The target was the 3-oxoacyl-[acyl-carrier-protein] reductase FabG from Rhizoctonia solani: MTRVAIITGAGRGIGETVAYKLSSDGVDVALADLPNKQDTLEQIVKAIEAKGRKAIALSCDVSKEDEVKDMVKTTVDTFGGLDIMVANAGIMGYAPILELSDEMLDRFITVNLKGVLYCYRAAAAQMIKQGRGGRIIGASSIYGIQGAINATGYCISKFGVRALTQTAALEWGQHNITVNAYAPGFIDTPLAAESGGGSHGENFLPLLHNCGLKRIGQPEEVASMVGFLASEGASYVTGGLTFAEVAS

The starting design was an 89-residue minibinder: MDDDEINPALSNMEVPREALEKFLKGLKEYVRNHPENAKFFKLWIEVLEELLSSGKLTMKKVRETVRARLGPENYSLVKGVIRNFILLR

The site on the target combined a helical surface with an adjoining loop. The helices presented the hydrophobic M225 and F228 alongside the polar K21, D25, E220, E221 and S224, and were met mainly by binder helices 2 and 3. The loop, from Y236 through F243, offered both nonpolar side chains and backbone groups, chiefly to binder helix 5. All structures and binding outcomes described here were predicted by computer rather than measured. Each candidate carried one substitution and was compared with the incumbent, the best design up to that point.

N74S, in binder helix 5, was computed to be unfavorable. N74 had hydrogen-bonded to target T242 and to the backbone of F243, and had also rested against F243, whereas serine made no lasting contact with the target. Although serine can form hydrogen bonds, it was probably too short to reach the partners of the asparagine amide. The starting design remained the incumbent.

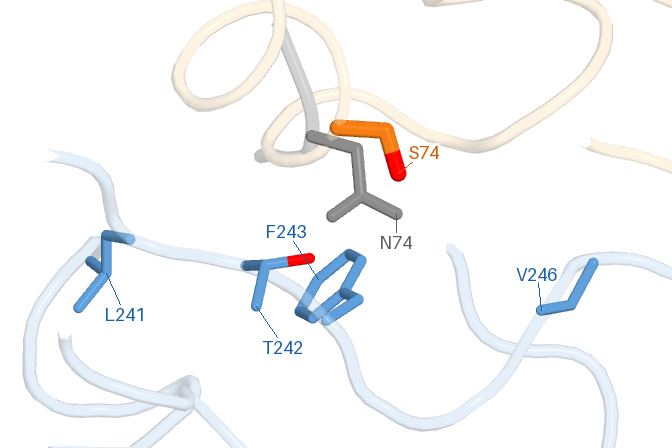
N74S near target L241, T242, F243 and V246, with the old side chain in gray, the new one in orange and target residues in blue. Only one of the repeated predictions is pictured each time, with dashes for its possible hydrogen bonds; the text counts only contacts that most of the models share.

The W44Y candidate, altered in helix 3, was expected to be a weaker binder. The tryptophan had lain against target M225, and with tyrosine in its place no reliable binding arrangement was predicted. The broad indole ring may have covered the methionine in a way that a smaller, hydroxyl-bearing ring could not. W44 was retained.

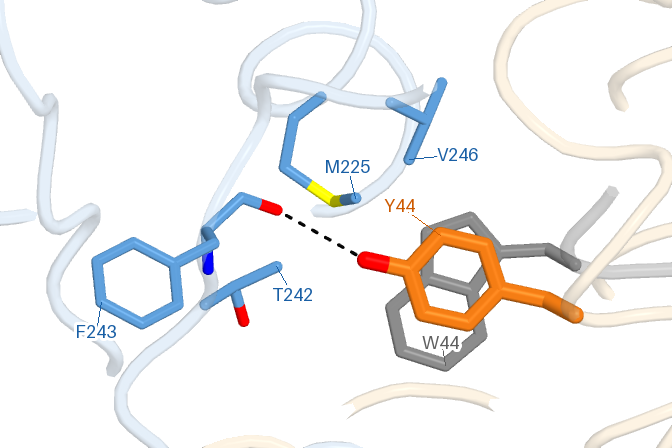
W44Y with target M225, T242, F243 and V246.

In helix 2, Y30T was computed to be strongly unfavorable. Y30 had formed hydrogen bonds with target K21 and D25 while lying against D25, G227, F228 and S231. The threonine variant could not be placed on the target with confidence and was discarded. Threonine retains a hydroxyl, but presumably lacked the reach and flat surface needed to engage the charged pair and the F228 patch together.

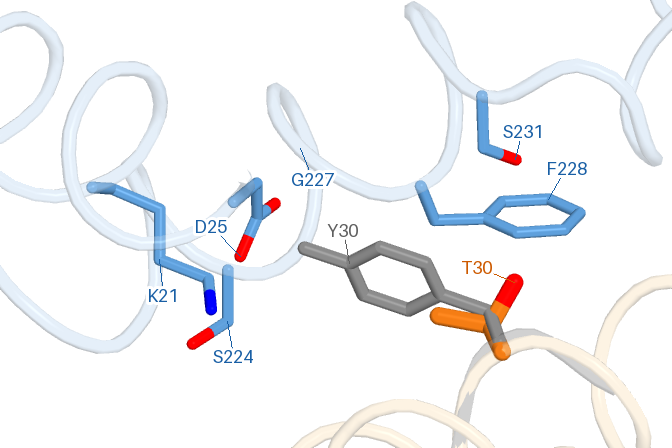
Y30T, overlaid on the earlier design's pose, with target K21, D25, G227, F228 and S231.

E36W, in helix 3, gave a candidate expected to bind more weakly. E36 had made a salt bridge with target K21, although it also sat near the like charge of D25. Tryptophan only grazed target K21 and S24. Any relief of repulsion apparently failed to make up for the lost ion pair, and the large ring found little to rest on. The glutamate stayed.

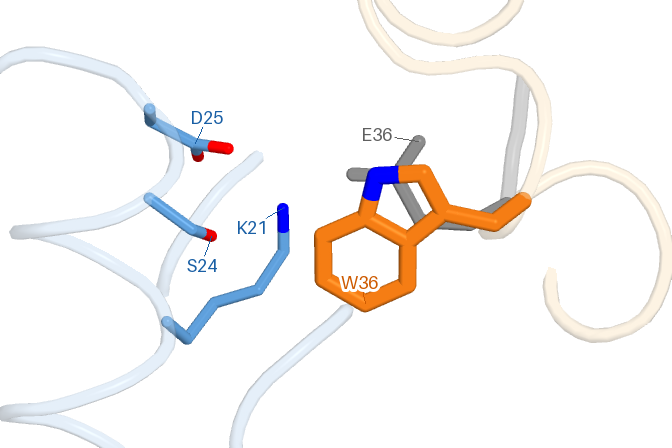
E36W beside target K21, S24 and D25.

F40Y, also in helix 3, was computed to be favorable, and this candidate became the incumbent. Both rings contacted target E220, E221 and S224, while elsewhere binder L77 gained a backbone-to-backbone hydrogen bond with target L241. A hydroxyl might suit such polar surroundings, but the unchanged local contacts did not explain the gain.

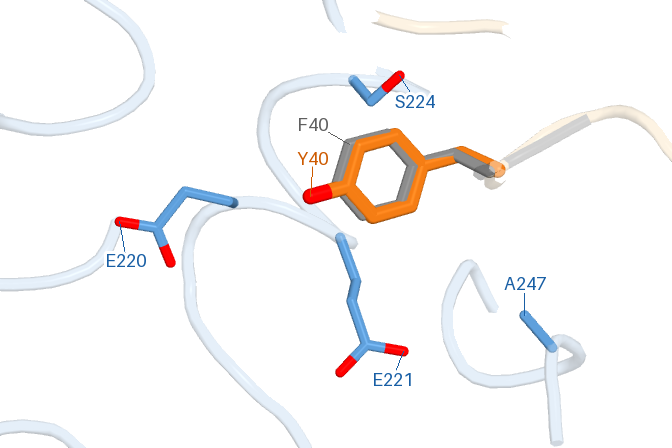
F40Y with target E220, E221, S224 and A247.

On the F40Y background, L87M in helix 5 was computed to be neutral. Leucine had only brushed target L170, whereas the longer, more flexible methionine settled against it. At the same time, binder E73 lost its contact with target F243. These changes may have offset each other, and the substitution was not carried forward.

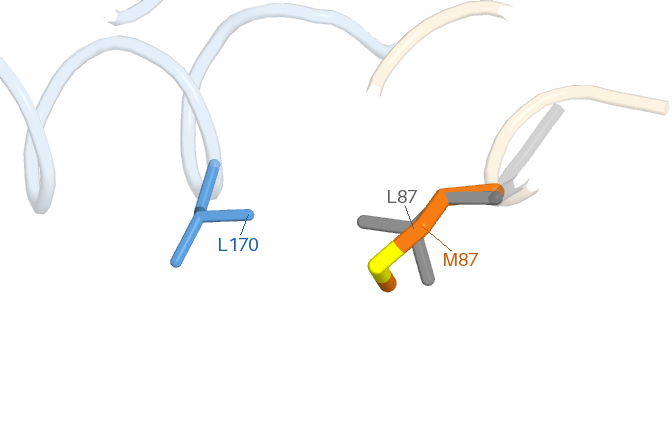
L87M next to target L170.

The helix 2 substitution F23R was expected to produce a much weaker binder. F23 had sat against target F228 and V237, bridging the helical and loop parts of the site, and the arginine variant yielded no dependable model of the complex. Burying a charge among nonpolar side chains is costly, which together with the loss of the aromatic ring offered a likely explanation. F23 was kept.

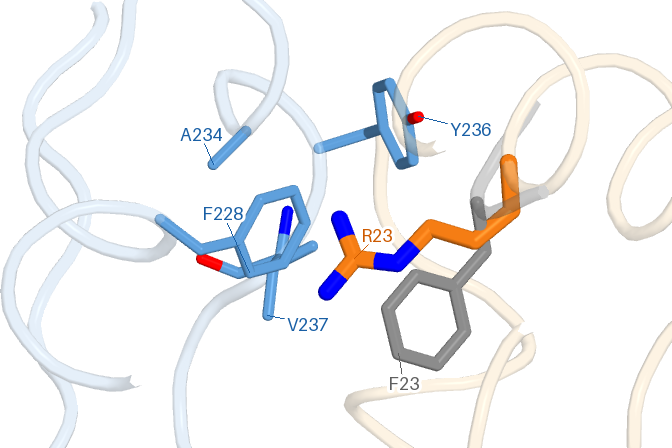
F23R, superimposed on the earlier design's pose, with target F228, A234, Y236 and V237.

Y40H was computed to be unfavorable relative to the incumbent. Histidine preserved the contacts with target E221 and S224 but no longer reached E220. The smaller ring may have fitted this stretch of helix less well, although the lost contact alone was thin evidence for a cause. Tyrosine remained at position 40.

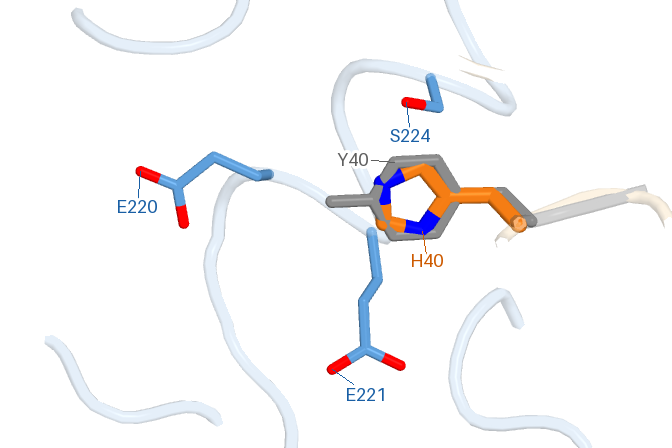
Y40H with target E220, E221 and S224.

With N37E in helix 3, the candidate was expected to be a stronger binder. In the incumbent, N37 had hydrogen-bonded to target S224. Glutamate kept that bond, packed against K21 and S224, and formed a salt bridge with K21. It also brought a negative charge near target D25, while binder Y30 lost its hydrogen bond and packing with D25 and binder E36 was no longer close to that residue. The new ion pair plausibly outweighed the costs of this rearrangement. N37E/F40Y became the incumbent.

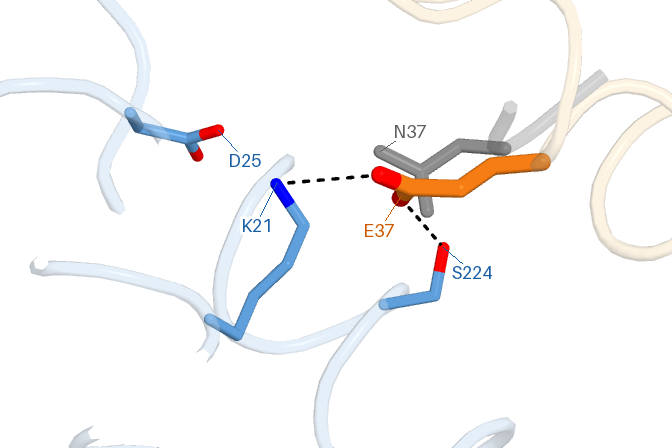
N37E among target K21, D25 and S224.

V81K, in helix 5, was computed to be highly unfavorable and was rejected. The binder's valine had made a hydrophobic contact with target V237, and with lysine the binding mode became uncertain. A long, charged side chain probably could not be accommodated where helix 5 ran close to the target loop.

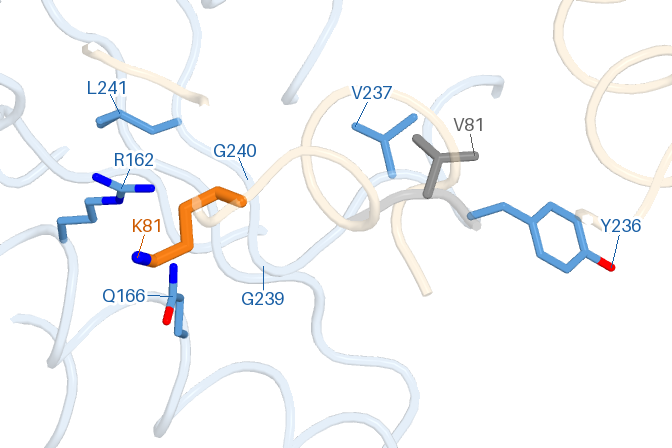
V81K, laid onto the earlier design's pose, with target R162, Q166, Y236, V237 and G239 to L241.

The Y30D candidate was expected to be a far weaker binder than the incumbent. In this background, Y30 still hydrogen-bonded to target K21 and covered G227, F228 and S231. Aspartate could in principle pair with a lysine, yet no trustworthy arrangement of the complex emerged. Taken with Y30T, this suggested that a short polar group could not replace the length and packing surface of tyrosine, which was retained.

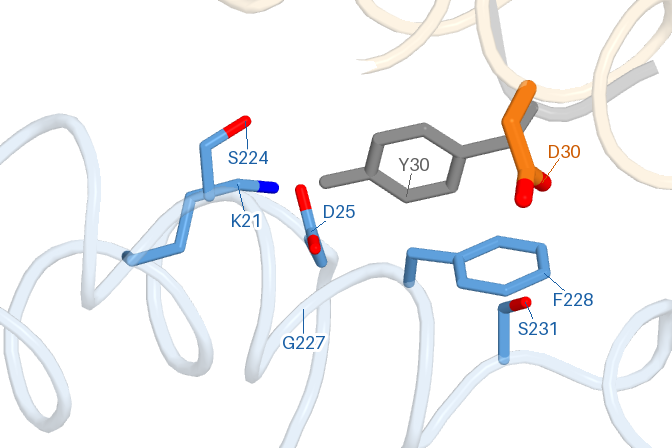
Y30D, overlaid on the earlier design's pose, with target K21, D25, G227, F228 and S231.

G26L, in helix 2, was computed to be unfavorable. Glycine had made only glancing contact with target F228 and G233, whereas leucine rested against G233. In binder helix 5, however, N74 lost its packing with target F243, S76 its hydrogen bond to the L241 backbone, and L77 its contact with G240. The added bulk may have shifted the binder enough to loosen its hold farther along the loop, so the incumbent kept its glycine.

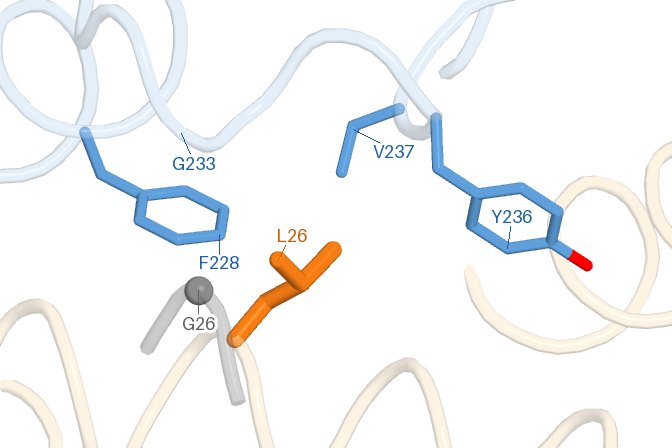
G26L with target F228, G233, Y236 and V237.

Weaker binding was expected for L77E in helix 5. Leucine had contacted target V237, G240 and T242, with its backbone hydrogen-bonded to that of L241. Glutamate lay against G240, L241 and T242 and hydrogen-bonded to the L241 and T242 backbone and the T242 side chain, but gave up V237. Binder W44 also lost contact with target M225, and binder N74 and S76 lost their hydrogen bonds to T242 and the L241 backbone, respectively. The new polar bonds thus seemed to come at the expense of existing ones and of hydrophobic packing. L77 stayed.

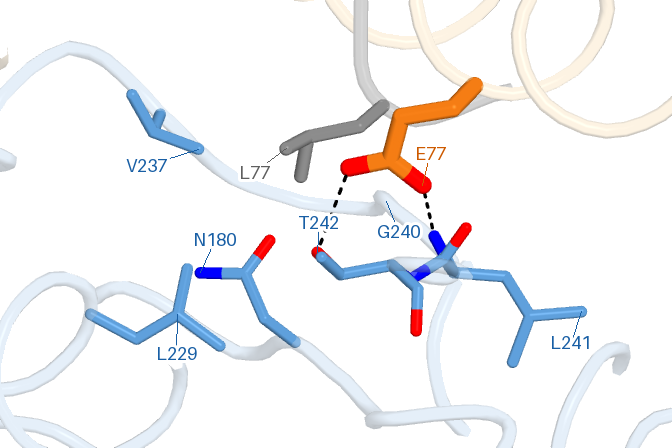
L77E with target N180, L229, V237, G240, L241 and T242.

Y40Q left the computed binding essentially unchanged. Glutamine maintained the contacts that tyrosine had made with target E221 and S224 and added hydrogen bonds to the backbone of E221 and A244. These may have compensated for the missing ring, which suggested that an aromatic residue was not essential here. N37E/F40Y remained the incumbent.

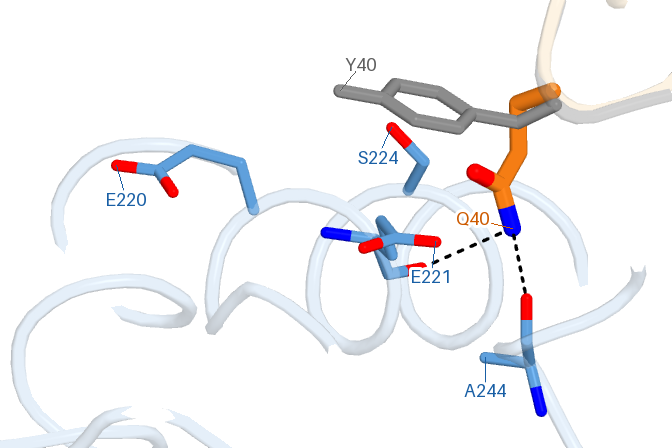
Y40Q with target E220, E221, S224 and A244.

V81T was computed to be favorable and was carried forward. Threonine kept the contact with target V237 and added hydrogen bonds to the backbone of T238, from both its side chain and its own backbone. Elsewhere, binder E73 gained contact with target F243, and binder L88 with target G173. Unlike lysine, threonine has nearly the size and branched shape of valine, so it probably preserved the close fit while offering the loop a hydroxyl.

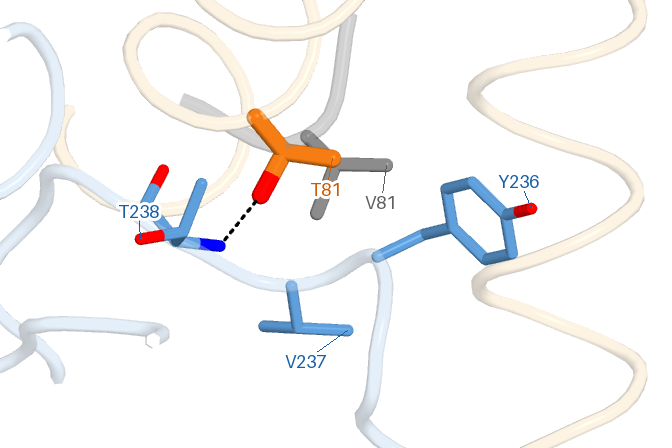
V81T beside target Y236, V237 and T238.

Y40F, which restored the starting residue in the N37E/F40Y/V81T incumbent, was computed to be neutral, and tyrosine was kept. Either ring contacted target E221 and S224. The earlier advantage of tyrosine therefore did not recur in this background, and the contacts gave no clear reason for the difference.

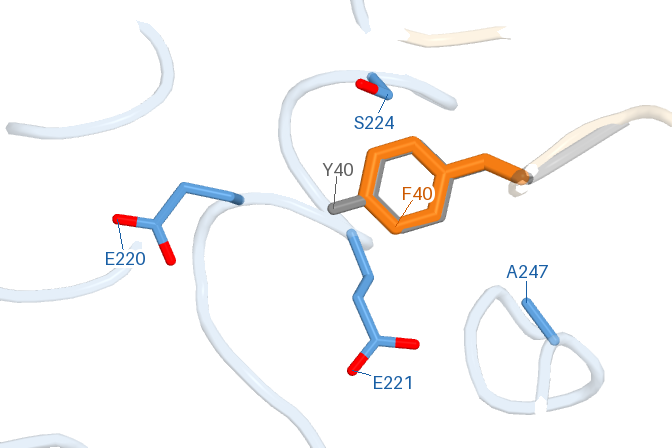
Y40F with target E220, E221, S224 and A247.

The best design of the series, N37E/F40Y/V81T, had a confidently predicted interface and was expected to be a much stronger binder than the starting design: MDDDEINPALSNMEVPREALEKFLKGLKEYVRNHPEEAKYFKLWIEVLEELLSSGKLTMKKVRETVRARLGPENYSLVKGTIRNFILLR

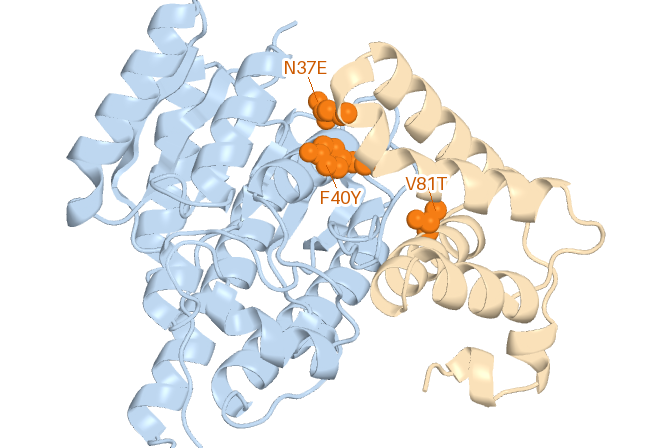
The whole final complex, with the target in pale blue, the binder in pale orange and the side chains of N37E/F40Y/V81T as orange spheres.

Overall, the predictions favored a binder that covered target M225, F228 and V237 with large hydrophobic side chains. Binder F23, W44 and L77 each outperformed the replacement tested, while L27 and F41 contacted the same surface but were not varied. At the polar border of this patch, the preferred residues were tyrosine at binder position 30, combining packing with a hydrogen bond to target K21, and glutamate at position 37, pairing with K21 and bonding to S224. Glutamate was also preferred to tryptophan at position 36.

Along the target loop, the predictions favored compact side chains able to hydrogen-bond to its backbone, namely asparagine at binder position 74 and threonine at 81, together with glycine over leucine at 26. Position 40 was more permissive, with glutamine and phenylalanine matching tyrosine in later backgrounds, although histidine fell short, and position 87 accepted leucine or methionine. The changes they disfavored most were long, positively charged side chains at 23 or 81 and short polar ones at 30. They also argued against new local contacts that came at the cost of established ones along the loop, as with G26L and L77E.